The target was the DUF7344 domain-containing protein from Haloarcula sp. K1, possibly a single domain of it.

Target sequence: MPEFHADEWSQTIIDYLTDADDRTASLDALIEHIIDQETNAVAPDRETVTYEVVHACLPTLAESGVVTFDERTETITYRPPPAR

Starting antibody Fv, numbered sequentially along each chain: VH: EVQLVESGGGLVQPGGSLRLSCAASGFTFSDYFMSWVRQAPGKGLEWVSLILSLGTALYADSVKGRFIISRDNSKNTLYLQMNSLRAEDTAVYYCARYEVSTSTLVWGQGTTVTVSS VL: DIQLTQSPSFLSASVGDRVTITCRASQGIGSGLAWYQQKPGKAPKLLIYGASTLQSGVPSRFSGSGSGTEFKLTISSLQPEDFATYYCQQTGGSFPMTFGQGTRLEIK

Here is the predicted structure of the unmutated complex.
């Protein structure tokens, strides 16, 4: 198991948000979804998922313009790439 | 200007309790995650805890089950309730604003906790 | 946990010298590394984030480089006020947040 899952969980976040109402989800919902996607035998603990989503996934996605993260409400919104 | 002022440190016996406070000003407190980091005398930096804007808390293994981080967004104040204190908890405790965009810290001035019989 | 190992642990140098401090991570952390300066009796102050981005207000003699597992902090021309302990912090790694053990820099 890699100790660092940022790329995998970033794609999981995008997939979840694109299916969500208004392309928006709470941080808690994203974390629960990631935990639910993992097998029971290797499921990461909630603290690890919370930290890596906040610390690695969201900053990277936000800098590239793929999501916006509202820290006050802890909500994430998908921003599809602009048309060319 | 960001200001973080810790208080509540002091001398306490092993097994005792202390509550640290951190008064925040110069920024919208509820927009930021907050952290505690400690430094034992003559030693390096050790992360203690992180609290998210809505109150989700993360802890270092060394303090889990003994320390409780909390925040009151209406009072712009961060807290650390420290229970079952041990000699190895002796340190300067820094309040810090967590910068999500860079994953770095803006530090307060520190408050000293000494756990000694 | 991601371990950060700094080298050297102690360094003595003269004003005007070029000084380099290394931080090695136990696994890859991309560019997720910050450097802090701590003077005696003071809180740490951020110098560099994202491995190489200089924090606003930090003198340009400070620079950072590296990615993956090896990172360097360089002071191009050491000044008397640079006497301090320097810490790296992993900012792009896994839980929990960790710091290097520190490098104490003394001015001859």
């Amino acid at each position: 198991m890699p100790e660092f899952h940022a790329d995998e969980w970033s794609q999981t976040i995008i997939d979840y948000l694109t299916d969500a109402d208004d392309r928006t989800a709470s941080l808690d919902a994203l974390i629960e979804h990631i935990i639910d996607q993992e097998t029971n035998a290797v499921a990461p603990d909630r603290e690890t998922v919370t930290y890596e989503v906040v610390h690695a996934c969201l900053p990277t996605l936000a800098e590239s313009g793929v999501v916006t993260f509202d820290e006050r409400t802890e909500t994430i919104t998908y921003r599809p790439p602009p048309a060319r | 200007e960001v200001q973080l002022v810790e208080s509540g440190g002091g001398l306490v016996q092993p097994g005792g309790s202390l509550r640290l406070s951190c008064a925040a000003s110069g920024f919208t407190f509820s927009d930021y995650f907050m952290s505690w980091v400690r430094q034992a005398p003559g030693k390096g930096l050790e992360w203690v805890s992180l609290i998210l804007s809505l109150g989700t808390a993360l802890y270092a293994d060394s303090v889990k089950g003994r320390f409780i981080i909390s925040r009151d967004n209406s009072k712009n104040t961060l807290y650390l309730q420290m229970n079952s204190l041990r000699a190895e908890d002796t340190a300067v405790y820094y309040c810090a604003r967590y910068e999500v965009s860079t994953s770095t810290l803006v530090w307060g001035q520190g408050t000293t906790v000494t756990v000694s019989s | 946990d991601i371990q950060l190992t700094q080298s050297p642990s102690f360094l003595s140098a003269s004003v005007g010298d070029r000084v380099t401090i290394t931080c090695r991570a136990s696994q890859g952390i991309g560019s997720g590394l910050a450097w802090y300066q701590q003077k005696p009796g003071k809180a740490p102050k951020l110098l560099i984030y994202g491995a190489s981005t200089l924090q606003s207000g930090v003198p340009s003699r400070f620079s950072g480089s590296g990615s993956g597992t090896e990172f360097k902090l360089t002071i191009s021309s050491l000044q008397p006020e640079d006497f301090a302990t320097y810490y790296c912090q992993q900012t792009g790694g896994s839980f929990p947040m960790t710091f290097g053990q520190g490098t104490r820099l003394e001015i001859k």

Every structure and binding outcome described here was computed, and none was tested experimentally.

The first candidate, heavy-chain L52Y in CDR-H2, was predicted to bind more tightly than the starting design. Leucine had packed only against target E74. Tyrosine kept that contact, reached target L27, T50 and V54, and hydrogen-bonded to target H55. Its long ring and polar tip probably suited this partly hydrophobic helical surface, outweighing the loss of contact between heavy-chain S103 and target H55. This candidate became the parent.

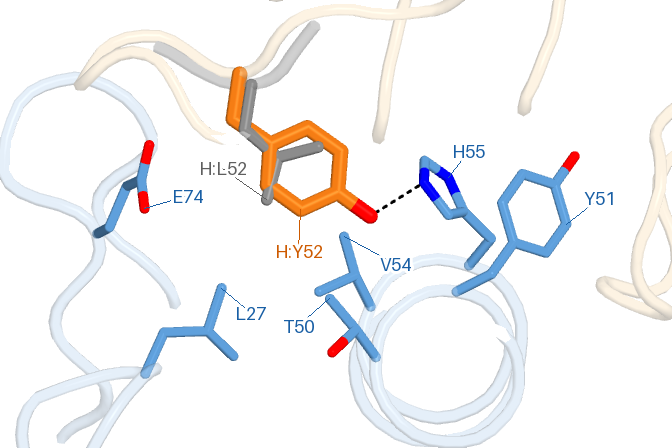
Heavy-chain L52Y near target L27, T50, V54 and H55, with the old side chain in gray, the new one in orange and target residues in blue. Dashes in these pictures mark polar contacts in a single prediction; a bond that most other predictions lack is treated as absent in the text.

With heavy-chain Y59D + light-chain G93K + F95P, computed binding went down. In CDR-L3, F95 had packed against target E47, T48 and Y51, whereas proline only grazed Y51. Heavy-chain D59 lost the backbone hydrogen bond that tyrosine had made to target E47, although light-chain K93 gained one to target Y51. Losing the aromatic packing was a plausible cause, but no substitution was isolated. The parent was retained.

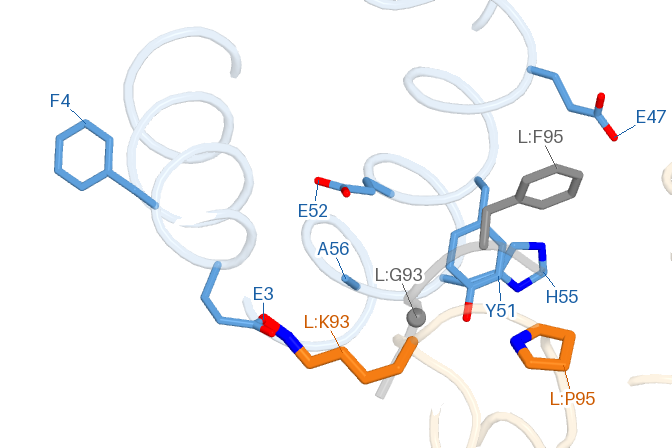
Light-chain G93K + F95P beside target E47, Y51, E52 and H55.

Heavy-chain L50F + L54S + L58V, all in CDR-H2, was expected to reduce affinity and was discarded. F50 added target H55 to its existing contact with Y51, and S54 traded packing on target E74 for a side-chain hydrogen bond. The shorter V58 still met target E47 but no longer reached Y51, while heavy-chain Y52 lost target L27 and E74. The lost packing may have outweighed the gains.

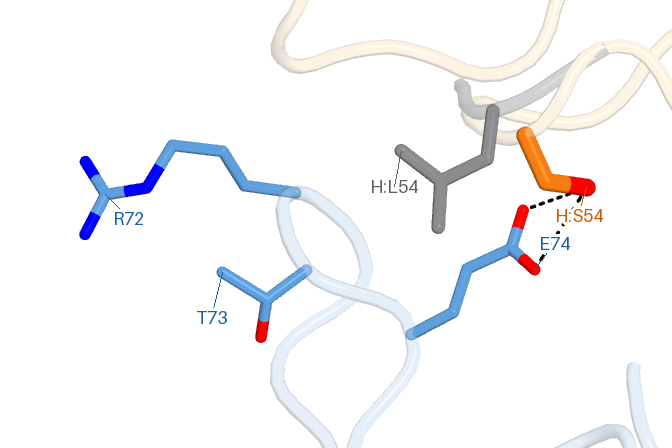
Heavy-chain L54S beside target R72, T73 and E74.

Light-chain S94K left predicted affinity essentially unchanged and was not adopted. This CDR-L3 serine had rested against target F4, and lysine instead formed a salt bridge with target E52. Such charge pairs can yield little overall, because both partners must give up some of their surrounding water.

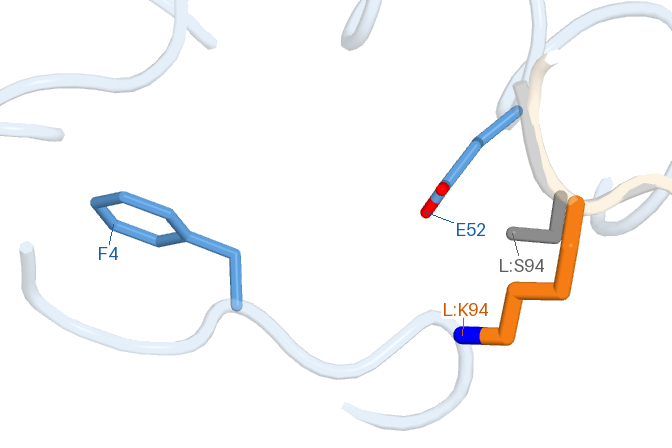
Light-chain S94K with target F4 and E52.

The modelled interface deteriorated sharply with heavy-chain L58R, which was rejected. Leucine had packed against target E47 and Y51, but the arginine candidate could not be placed reliably on the target, so its contacts were unknown. Despite the nearby glutamate, a long, charged side chain may have fitted poorly where a compact hydrophobic one had lain.

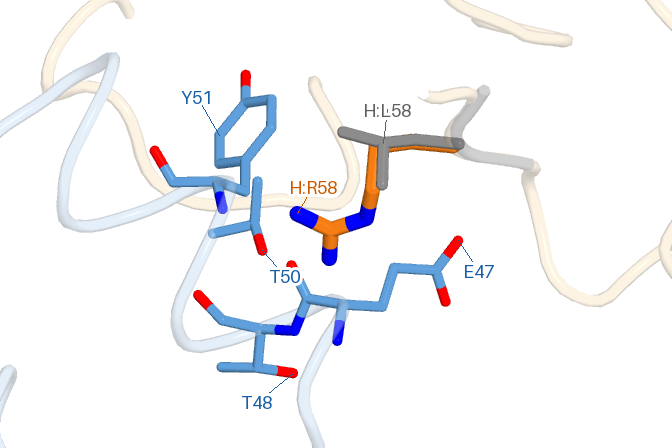
Heavy-chain L58R, superimposed on the parent's pose, near target E47, T48, T50 and Y51.

Heavy-chain L54E was predicted to bind much more weakly and was also dropped. Like leucine, glutamate packed against target E74 and hydrogen-bonded to it through the backbone; the only loss was between light-chain S94 and target F4. The contacts therefore hardly explained the result, but repulsion between the new carboxylate and target E74 was a likely cause.

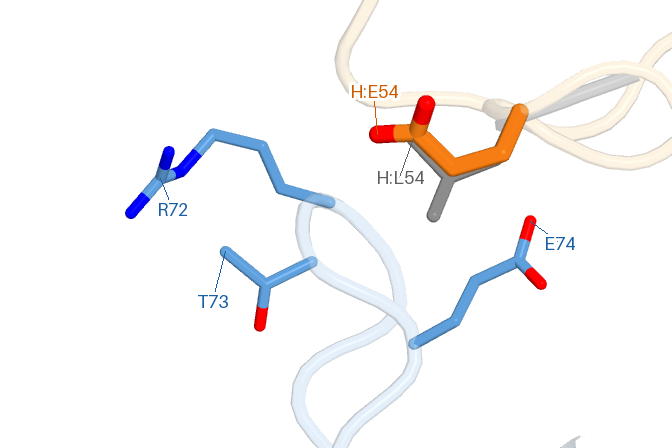
Heavy-chain L54E next to target R72, T73 and E74.

Computed binding fell with heavy-chain F33L in CDR-H1. Phenylalanine had packed against target V54, H55 and F69, spanning a helix and a strand, whereas leucine only brushed H55 and E71. Heavy-chain Y52 also lost target E74. Hydrophobicity alone seemed insufficient here without the reach and flat face of the ring, and F33 was kept.

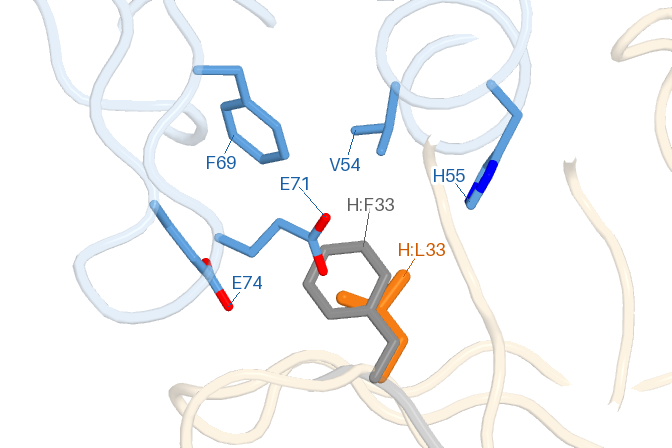
Heavy-chain F33L among target V54, H55, F69 and E71.

Heavy-chain V100F in CDR-H3 was expected to enhance affinity. Valine had contacted target F69 and E71; phenylalanine retained both and extended onto V54, L58 and P59. Covering more of this hydrophobic patch may have helped, although the contacts alone did not establish the cause. The candidate, carrying heavy-chain L52Y + V100F, became the parent.

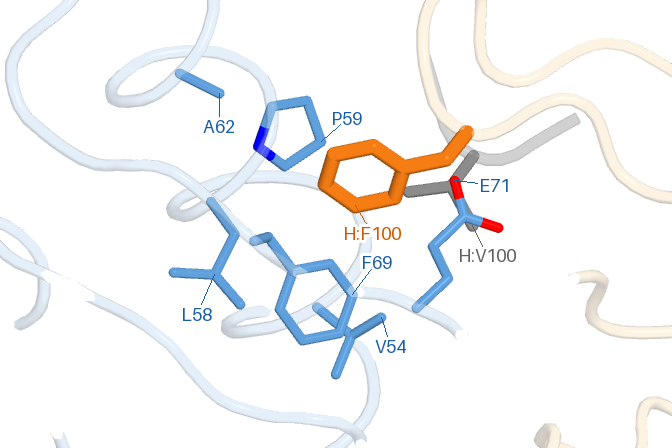
Heavy-chain V100F facing target V54, L58, P59, F69 and E71.

On this new parent, light-chain S94K again made no appreciable difference to computed binding. Serine had lain at the edge of target Y51 and E52, while lysine packed against target F4 and formed the salt bridge with E52. The charge pair was reproducible but apparently insufficient alone, and the parent stood.

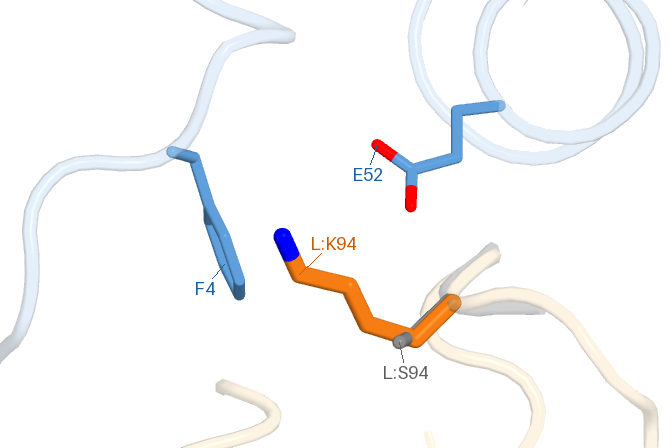
Light-chain S94K alongside target F4 and E52.

Predicted affinity held steady with heavy-chain D31S in CDR-H1. Aspartate had packed against target R72, whereas serine made only glancing contact with E71 and R72. The acidic side chain appeared to contribute little at this target loop, and the substitution was not carried forward.

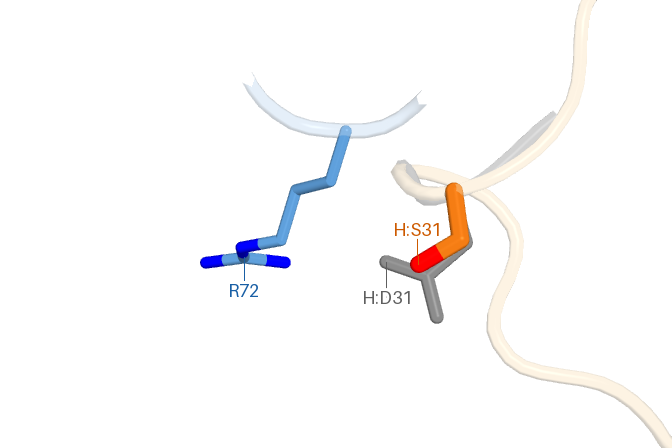
Heavy-chain D31S beside target R72.

Heavy-chain Y98F + S103R + light-chain Q27R was predicted to bind about as well as the parent, which was retained. In CDR-H3, F98 still packed against target H55 but lacked the hydroxyl that had hydrogen-bonded to it. R103, replacing a serine with little contact, hydrogen-bonded to the backbone of target H55 and packed against H55 and P59. In CDR-L1, R27 formed a salt bridge with target E3, where glutamine had only skimmed the target's N-terminus. Gains and losses may have cancelled, or each may have been small.

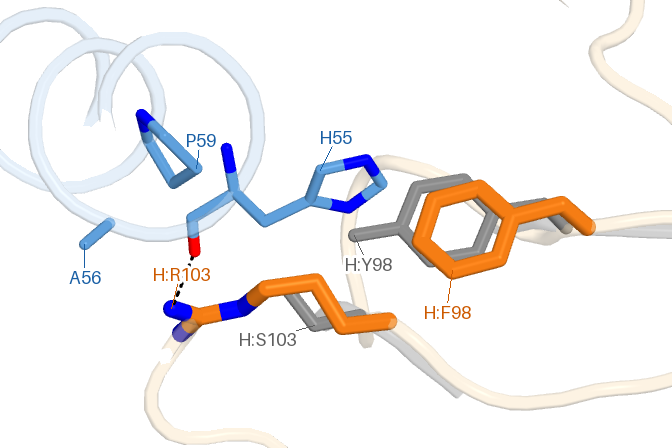
Heavy-chain Y98F + S103R around target H55, A56 and P59.

The modelled interface neither improved nor deteriorated with heavy-chain F100L, and phenylalanine stayed. Leucine kept target V54, F69 and E71, gave up L58 and P59, and picked up H55. Neither an aromatic ring nor contact with target L58 and P59 therefore seemed essential at this position.

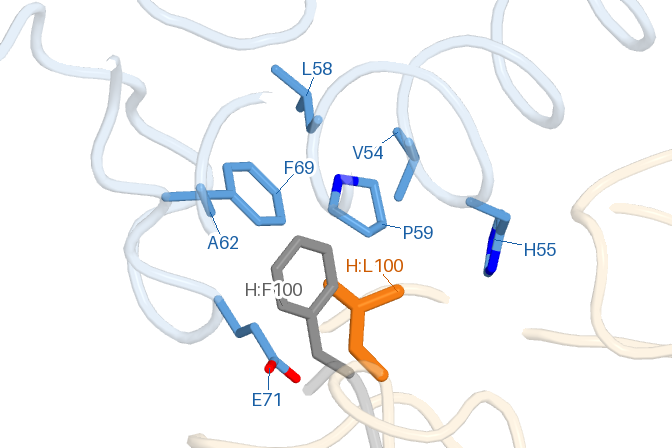
Heavy-chain F100L with target V54, H55, L58, P59, F69 and E71.

Heavy-chain S103I had little effect on computed binding and was set aside. Serine had lain at the fringe of target H55 and P59, and isoleucine packed against P59. The nonpolar pairing was chemically reasonable but probably too peripheral to matter.

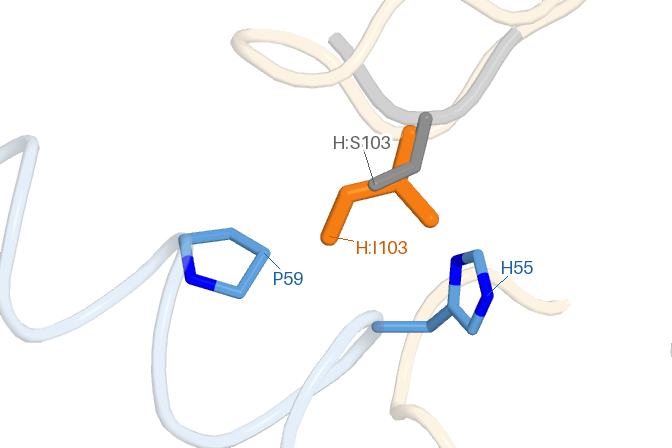
Heavy-chain S103I near target H55 and P59.

Computed binding went up with heavy-chain S53T + S103R + light-chain S94K. In CDR-H2, T53 preserved the serine's hydrogen bond to the backbone of target E71, its packing on R72 and its backbone hydrogen bond to E74. It added packing on target E71 and a side-chain hydrogen bond to E74. Heavy-chain R103 again engaged the backbone of target H55 and packed on P59, and light-chain K94 paired with target E52. Since K94 had been neutral alone and R103 had appeared in a neutral combination, threonine was a plausible contributor, but it was not tested separately. All three substitutions entered the parent.

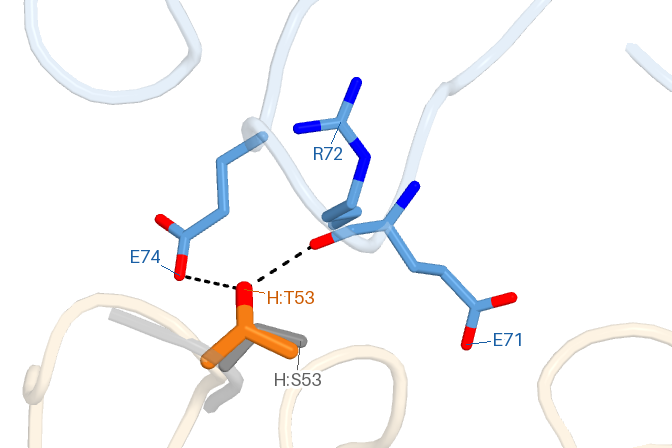
Heavy-chain S53T against target E71, R72 and E74.

Heavy-chain S30Q in CDR-H1 was expected to leave affinity much the same. Serine had scarcely reached target R72, whereas glutamine packed against it and formed a hydrogen bond. Heavy-chain D31 also gained a salt bridge with target R72, while heavy-chain F33 lost target H55. Extra polar contacts with this arginine brought no evident net benefit, and the parent was kept.

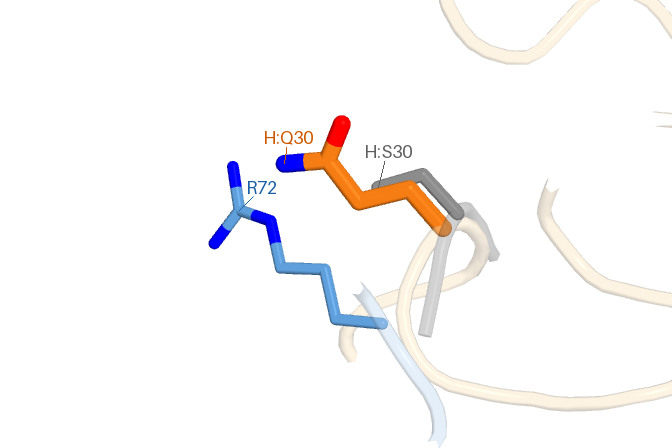
Heavy-chain S30Q next to target R72.

With heavy-chain F100G, predicted affinity was roughly unchanged. Glycine gave up the packing on target V54, L58, P59 and F69 and only grazed E71, while light-chain F95 gained contact with target E52. The contacts did not explain this tolerance, which cautioned against attributing the earlier V100F gain simply to hydrophobic coverage. The strengthened parent may have depended less on this position. F100 was retained.

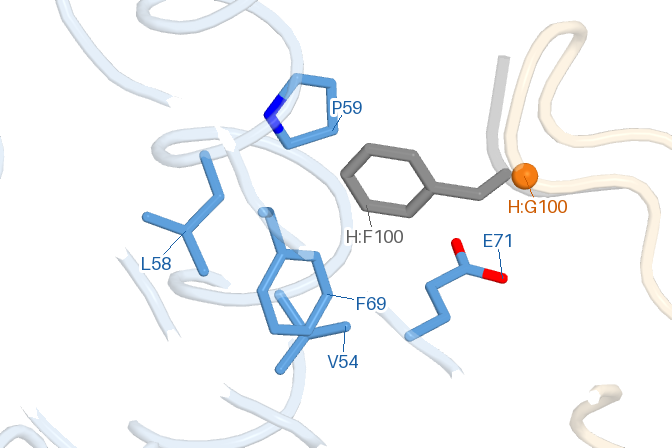
Heavy-chain F100G opposite target V54, L58, P59, F69 and E71.

Computed binding stayed level with heavy-chain R103Q, which was not adopted. Glutamine kept the packing on target P59 but lost the hydrogen bond to the backbone of target H55. Neither that bond nor the positive charge appeared necessary, consistent with the earlier indifference to isoleucine.

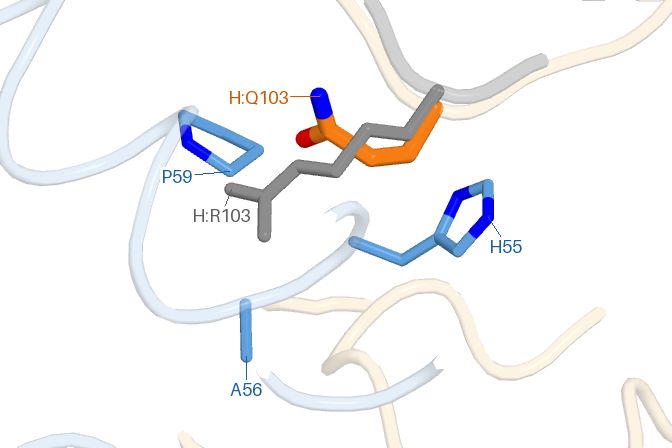
Heavy-chain R103Q beside target H55, A56 and P59.

Heavy-chain Y52N + G55H + F100V was expected to reduce affinity greatly and was rejected. No dependable binding pose emerged, so new contacts could not be assigned. In the parent, Y52 had packed against target L27, T50, V54 and H55 and hydrogen-bonded to H55, while G55 lay close to target E74. Because position 100 had tolerated even glycine, loss of the tyrosine or crowding by the new histidine seemed the likelier cause, although the substitutions were not separated.

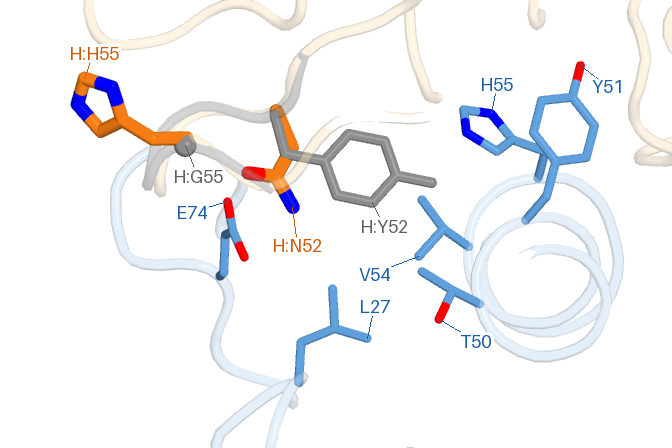
Heavy-chain Y52N + G55H, superimposed on the parent's pose, near target L27, T50, V54, H55 and E74.

The best design overall carried heavy-chain L52Y + S53T + V100F + S103R + light-chain S94K. It had a confidently modelled interface and was predicted to bind far more tightly than the starting design.

Final sequence: VH: EVQLVESGGGLVQPGGSLRLSCAASGFTFSDYFMSWVRQAPGKGLEWVSLIYTLGTALYADSVKGRFIISRDNSKNTLYLQMNSLRAEDTAVYYCARYEFSTRTLVWGQGTTVTVSS VL: DIQLTQSPSFLSASVGDRVTITCRASQGIGSGLAWYQQKPGKAPKLLIYGASTLQSGVPSRFSGSGSGTEFKLTISSLQPEDFATYYCQQTGGKFPMTFGQGTRLEIK

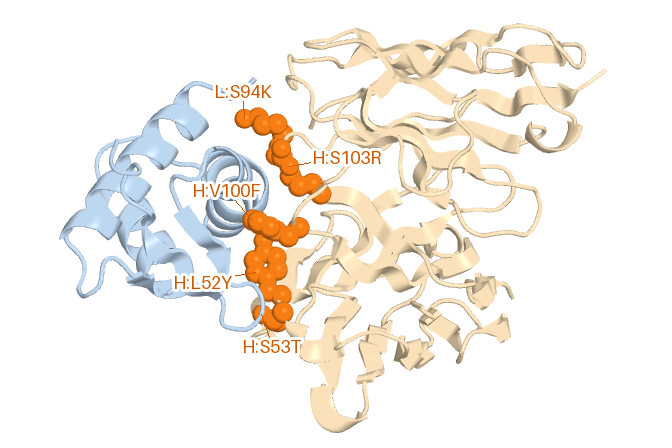
The whole final complex, with the target in pale blue, the binder in pale orange and side chains that differ from the start as orange spheres.

Taken together, the predictions favored aromatic packing on the target helix bearing Y51, V54 and H55. The clearest preferences were for heavy-chain Y52, which combined packing with a hydrogen bond to target H55, and heavy-chain F33, which reached across to target F69. Near target E47 and Y51, they favored keeping heavy-chain L58 and, on less direct evidence, light-chain F95. Along target E71 to E74, the preferred design had a small hydroxyl-bearing threonine at heavy-chain 53 and an uncharged leucine at 54, both making backbone hydrogen bonds.

Phenylalanine was preferred to valine at heavy-chain 100, although leucine and glycine were tolerated there. Heavy-chain 30, 31 and 103 and light-chain 94 were permissive, and extra salt bridges offered no predicted gain alone. The predictions argued against an acidic residue at heavy-chain 54 beside target E74, arginine at heavy-chain 58, and smaller side chains in place of the rings at heavy-chain 33 and 52.